Biochemist: The site on ribonuclease P protein component 2 from Candidatus Bathyarchaeota archaeon sets nonpolar helical surfaces beside strands and loops with polar backbone groups. How does a binder cover the greasy parts while compensating the polar ones for the water they lose? Ours is a 64-residue minibinder with three helices.

The target sequence is: MRRRYMLVKIDSEKGVDGRDFQNAVWSSIICLFGEYGASQVEVNLIEYDREKGTAILRCPHKALSIVRAAMAAITRINNVEAAVHVLLVSGTLRALRKKSEEIFMRGKTKSNMLKQS

The starting binder, our first baseline, is: NEEEEKEEYEMLHKELKQATLSPSAEEIAKKAIKKYEGYGNSPENKYRIRTLRALLEAYQEKQQ

Folding the sequences together gives this model.
């Protein structure tokens, strides 16, 4: 089975823990696609970083559009305004993390070049 | 470009149309579009709105 990994950023005025985020994703899938539609979707929370407000989700490649639509539809978590931004999508966790690190390292290099100018 | 965005939209619409959609999907999609149209034109936000519009269209076609 081919899998997809998503790096997401959760923006909210209050801290959001992993359980609340996971519940928000599942609730959105159910609200959009019903309980039967949701029962056909496998989605797992692989990592969660409350301080950064980031998460890594995994789903089958065939479910990617459903999961992304569910996240796009989230406007509140725990009755507080929230937005979920998908930053990266990859076929492997290794590639996802490498791309994430490259973006961070690229930002540092650009900053150093500007200071030396 | 517009051609790549049209192709992406059509693929999203096709995939979402194959899914079973809840009766509440229409209002949820409309509410989210209204909120996120105020967020600006980042590539991620454009994708988000495009996805929500594809979802809304798929729902409305099933109501025929």
């Amino acid at each position: 089975m081919r899998r997809r990994y998503m790096l997401v950023k959760i923006d909210s005025e209050k801290g959001v823990d992993g359980r609340d985020f996971q519940n928000a994703v599942w609730s959105s899938i159910i609200c959009l696609f019903g309980e039967y539609g949701a029962s056909q979707v496998e989605v797992n929370l692989i990592e969660y970083d409350r301080e950064k407000g980031t998460a890594i989700l995994r789903c089958p490649h065939k479910a990617l559009s459903i999961v992304r639509a569910a996240m796009a539809a989230i406007t509140r978590i725990n009755n507080v305004e929230a937005a979920v931004h998908v930053l990266l999508v990859s076929g492997t966790l290794r590639a996802l993390r490498k791309k994430s690190e490259e973006i961070f390292m690229r930002g540092k290099t650009k900053s150093n070049m500007l200071k030396q100018s | 470009n517009e051609e790549e965005e049209k192709e992406e939209y059509e693929m999203l619409h096709k995939e979402l149309k194959q899914a079973t959609l809840s009766p509440s999907a229409e209002e949820i999609a409309k509410k989210a579009i209204k909120k996120y149209e105020g967020y600006g034109n980042s590539p991620e936000n454009k994708y988000r709105i495009r996805t929500l519009r594809a979802l809304l269209e798929a729902y409305q076609e099933k109501q025929q």

Structural biologist: Every structure and outcome here comes from computational prediction and assessment of the interface, with nothing measured.

Biochemist: Binder L52, in helix 3, rests against target A72 and A73. What does L52W do?

Structural biologist: Predicted binding is far weaker. The binder cannot be placed reliably, so there are no new contacts to describe. Target alanines allow a helix to approach closely, and a bulky indole probably cannot fit in that space.

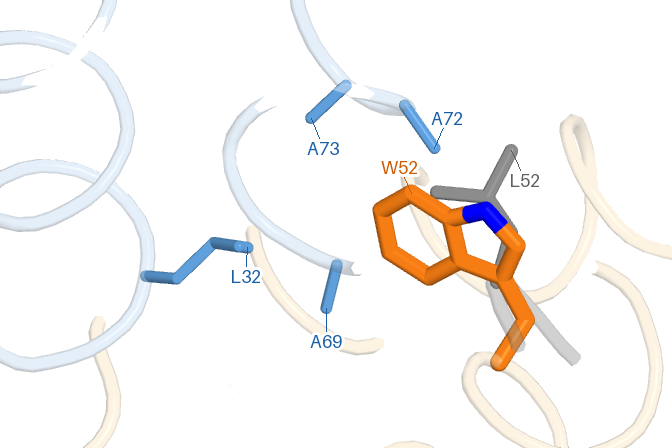
L52W is shown with the old side chain in gray, the new one in orange, and target L32, A69, A72 and A73 in blue. Throughout, dashed lines are the polar contacts of just the one model drawn; the text follows the consensus of the predictions, so the two can differ.

Biochemist: In the same helix, R48 touches target A72 and hydrogen-bonds to H85 and the V84 backbone. How does R48H fare?

Structural biologist: Expected affinity is about the same. Histidine keeps the backbone bond to target V84 and lies against A72 and H85, while binder Y36 rearranges its contacts. A shorter polar side chain apparently suffices.

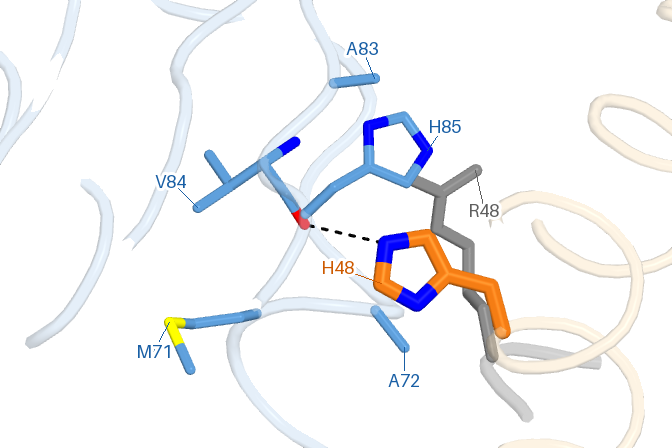
R48H is shown with target A72, V84 and H85.

Biochemist: And R48F, replacing that same hydrogen-bonding arginine?

Structural biologist: That is predicted to destabilize the complex. Phenylalanine contacts target A72, A83, V84 and H85, but the hydrogen bonds from this position disappear. Since histidine is tolerated, the likely problem is covering the V84 backbone without offering it a polar partner.

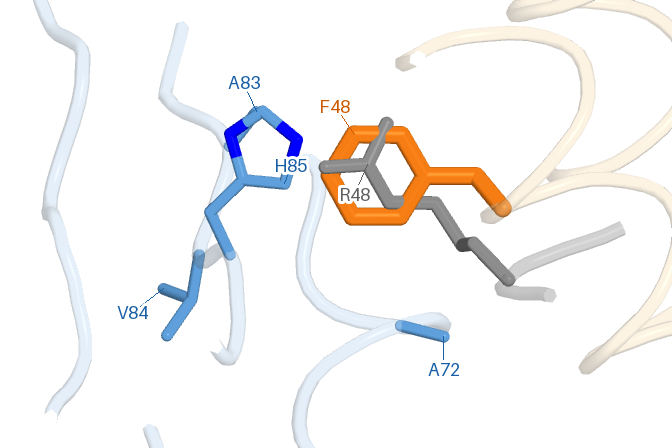
R48F appears beside target A72, A83, V84 and H85.

Biochemist: Back at binder L52, over target A72 and A73, what about L52S?

Structural biologist: It is expected to reduce affinity. Serine hardly reaches those alanines, and binder S22 loses its packing against target L32. Taken with tryptophan, this suggests that the space suits a medium-sized nonpolar side chain.

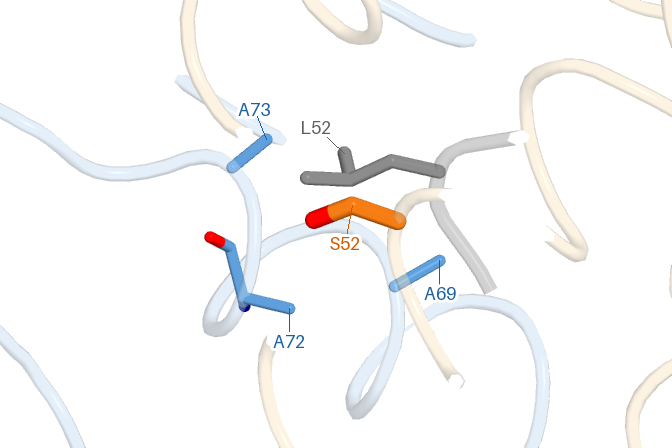
L52S is drawn with target A69, A72 and A73.

Biochemist: Further along helix 3, L55 meets target L32 and F33. What happens with L55F?

Structural biologist: Predicted binding is essentially unchanged. The ring covers the same target residues, so it seems an adequate hydrophobic replacement. Binder L12 gains contact with target F33 while binder L21 loses it, and binder E15 trades target S65 for I66. These shifts may cancel out.

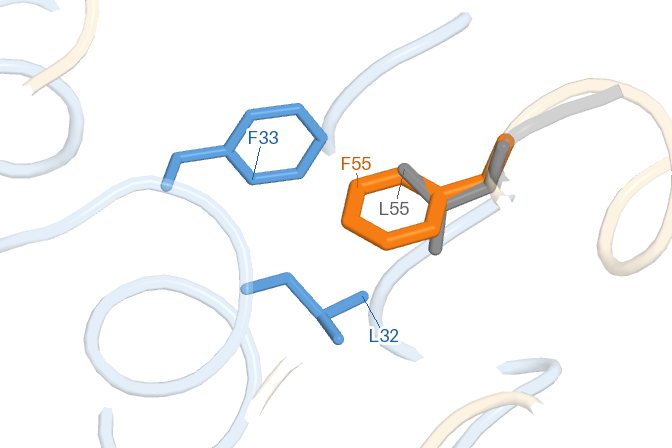
L55F is shown beside target L32 and F33.

Biochemist: What if L55H puts histidine against that same pair?

Structural biologist: Predicted binding is weaker. Histidine still touches target L32 and F33, but a polar ring is probably a poor match for them. Binder E15 also loses its hydrogen bond to target S65, and a new salt bridge between binder E8 and target R68 apparently cannot compensate.

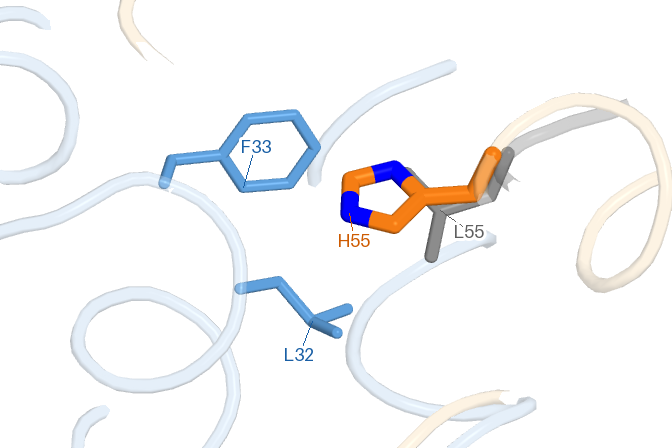
L55H appears with target L32 and F33.

Biochemist: In helix 2, I28 leans on target C31 and L32. How does I28T compare?

Structural biologist: The modelled complex is about as stable as the baseline. Threonine keeps the contact with target L32 and gives up C31, which suggests that the full reach of isoleucine is dispensable.

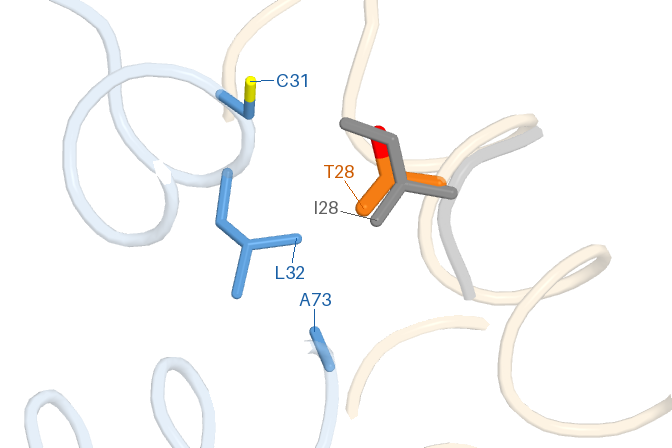
I28T is drawn near target C31, L32 and A73.

Biochemist: Binder T20, in the loop after helix 1, only grazes target L32 and F33. What does T20P do?

Structural biologist: It is expected to enhance affinity, and this variant becomes the baseline. Proline makes only glancing contact with target L32, F33 and G37, so contacts do not explain the gain. Its ring restricts the backbone and might hold the loop in a shape suited to binding.

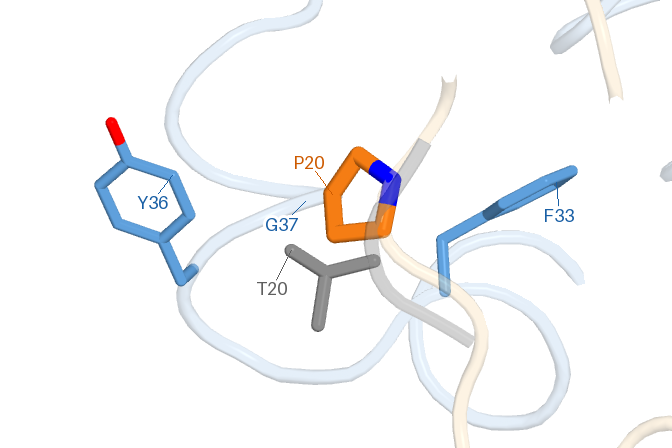
T20P is shown near target F33, Y36 and G37.

Biochemist: Binder I49, in helix 3, has no consistent contact with the target. What comes of adding I49L?

Structural biologist: The substitution is predicted to stabilize the complex, making T20P+I49L the baseline. Leucine has no persistent target partner either, so the cause is uncertain. It generally favors helices more than the beta-branched isoleucine does, and may steady the helix carrying binder R48 and L52.

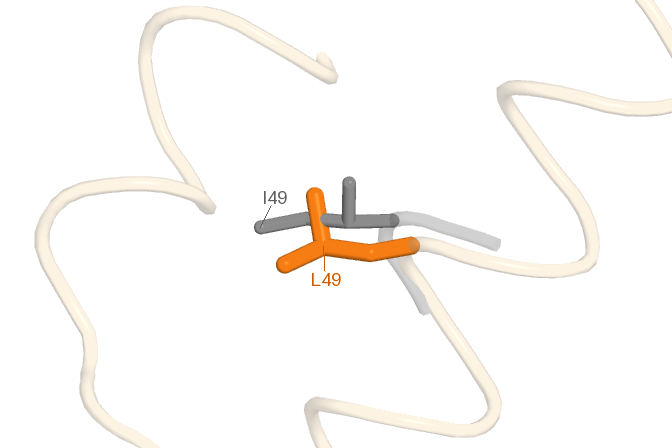
I49L is shown with no target residue close enough to draw.

Biochemist: In this baseline, Y39 of helix 2 just brushes target A83. What about Y39E?

Structural biologist: There is little change in predicted binding. Glutamate finds no regular partner, and binder K35 loses its hydrogen bonds to the backbone of target T75 and A82. The tyrosine's light contact appears to contribute little.

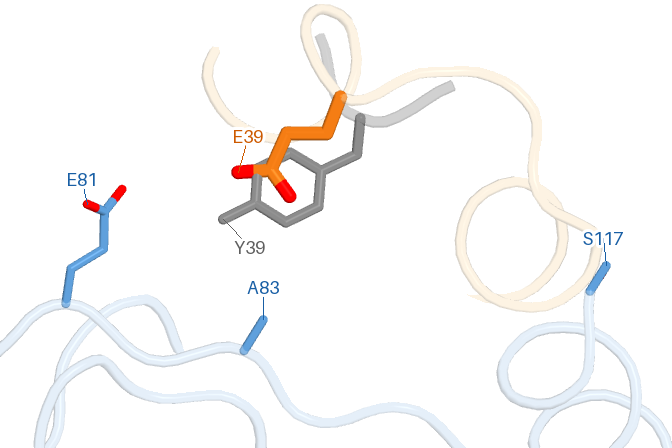
Y39E is drawn with target E81, A83 and S117.

Biochemist: Binder A19, in the first loop, touches target F33 and I66. How does A19S do?

Structural biologist: Expected affinity stays roughly level. Serine retains target F33 but loses I66. It may be small enough to sit much as alanine does, despite its hydroxyl.

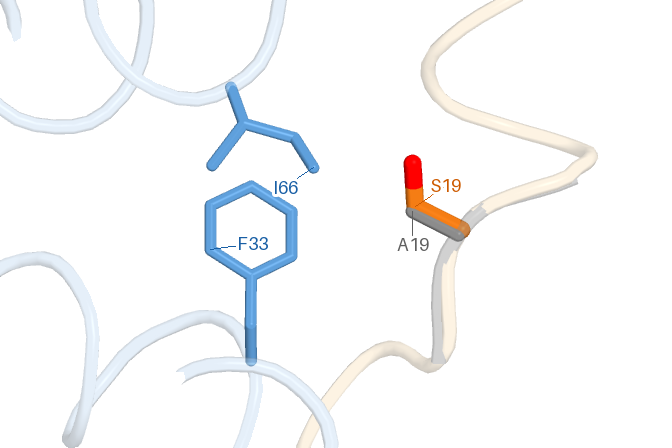
A19S appears beside target F33 and I66.

Biochemist: Binder N41 lies in the loop between helices 2 and 3, without a lasting target contact. Does N41D matter?

Structural biologist: It leaves the predicted stability of the complex about where it is. Aspartate also stays clear of the target, so the added charge probably faces solvent.

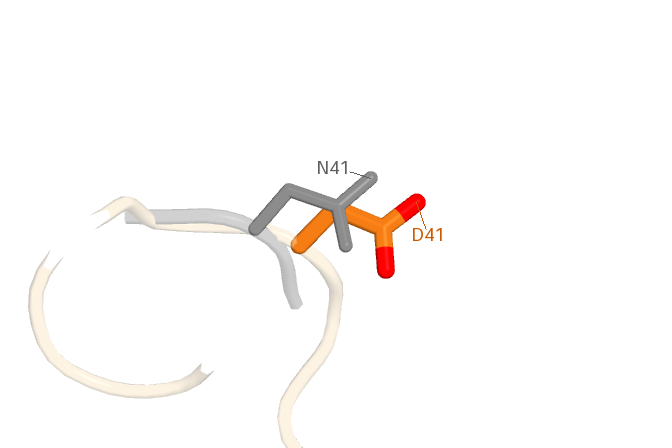
N41D is shown without any target residue near enough to include.

Biochemist: Returning to binder Y39 and its faint contact with target A83, what does Y39R give?

Structural biologist: Predicted binding is much the same, so tyrosine stays. Arginine forms a salt bridge with target E81, but binder K35 now sits near the like charge of target R76 and loses its bond to the A82 backbone. These effects may offset each other, and exposed salt bridges often add little.

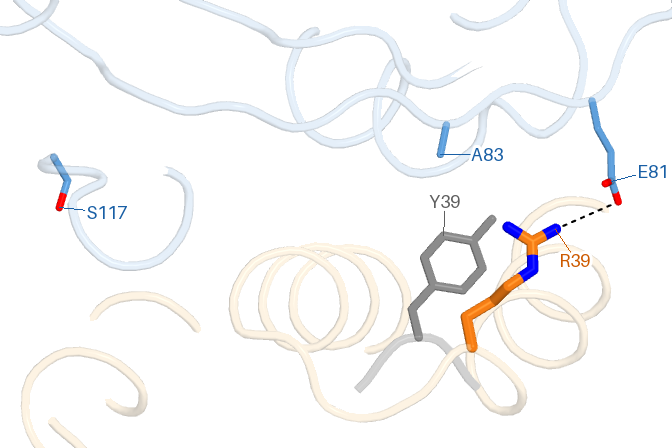
Y39R is shown with target E81, A83 and S117.

Biochemist: Binder S22, in the first loop, hydrogen-bonds to the backbone of target C31, makes a backbone-to-backbone bond with L32, and nestles against L32 and F33. What about S22K?

Structural biologist: It is expected to reduce affinity. Lysine keeps the main-chain bond and stretches across target C31, L32, F33 and G34, but the hydrogen bond to C31 is gone. Broader contact probably cannot replace a small hydroxyl placed right beside the target backbone.

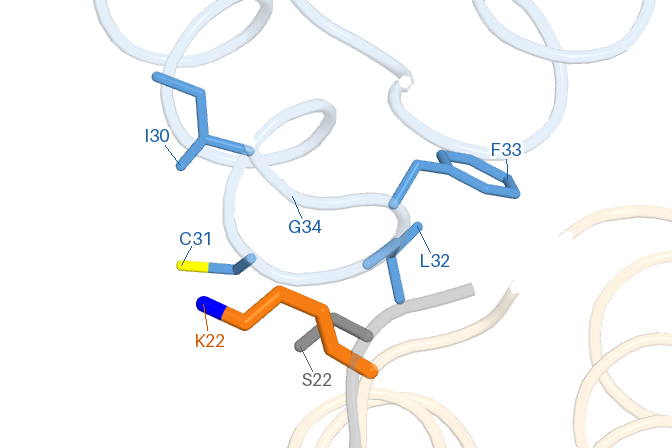
S22K is drawn alongside target C31, L32, F33 and G34.

Biochemist: How does L55V affect the binder leucine that covers target L32 and F33?

Structural biologist: This variant is predicted to destabilize the complex. Valine only skims target L32 and A69 and no longer reaches F33. Together with phenylalanine and histidine, it suggests that the position needs both reach and nonpolar character.

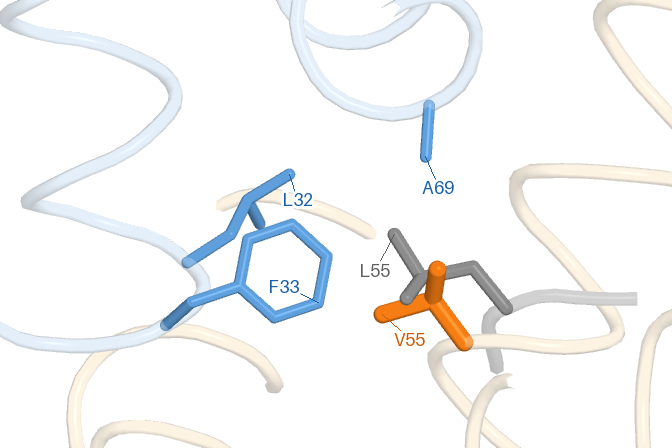
L55V appears with target L32, F33 and A69.

Biochemist: In helix 1, L16 contacts target F33, S65 and A69. What does L16F do?

Structural biologist: Predicted binding is stronger, and the substitution joins the baseline. Phenylalanine sits against target F33 and A69 and lets go of S65. Elsewhere, target H85 gains packing from binder Y39 and a hydrogen bond from binder E44, while binder T51 loses target A69. Aromatic packing against F33 is a plausible cause, though the distant shifts may contribute.

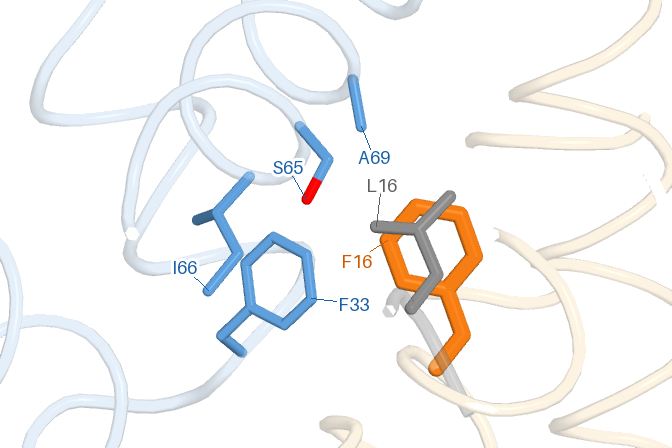
L16F is shown among target F33, S65, I66 and A69.

Biochemist: Which design comes out best overall?

Structural biologist: It is L16F+T20P+I49L, with far stronger predicted binding than the start and a confidently modelled interface.

Its sequence is: NEEEEKEEYEMLHKEFKQAPLSPSAEEIAKKAIKKYEGYGNSPENKYRLRTLRALLEAYQEKQQ

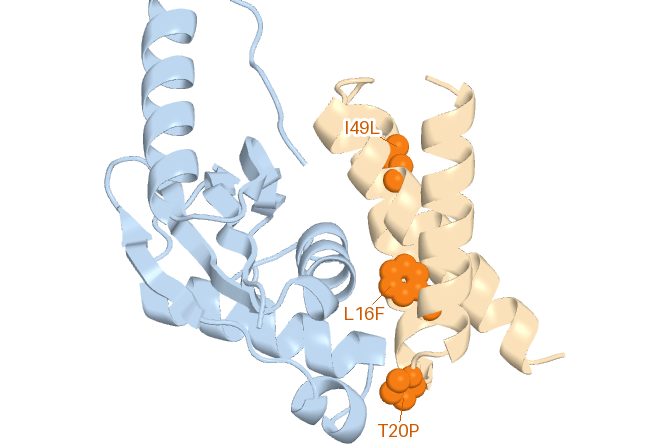
The whole final complex shows the target in pale blue and the binder in pale orange, with the side chains from L16F+T20P+I49L as orange spheres.

Biochemist: So what does this target want from a binder?

Structural biologist: The predictions favor substantial nonpolar side chains around target L32 and F33: phenylalanine at binder position 16, and leucine or phenylalanine at 55. Over target A72 and A73, they favor leucine at binder position 52.

Along the target backbone, they favor well-placed hydrogen bonds, from serine at binder position 22 to target C31, and from arginine or histidine at 48 to target V84. Binder K35 and Y36 also bond to the target backbone, though no variant tests them directly. Proline at binder position 20 and leucine at 49 are preferred too, perhaps because they support the binder's own shape, while the substitutions at 19, 28, 39 and 41 make little difference.

The predictions argue against tryptophan or serine at binder position 52, a short or polar side chain at 55, and trading the hydrogen bonds at 22 or 48 for wider contact.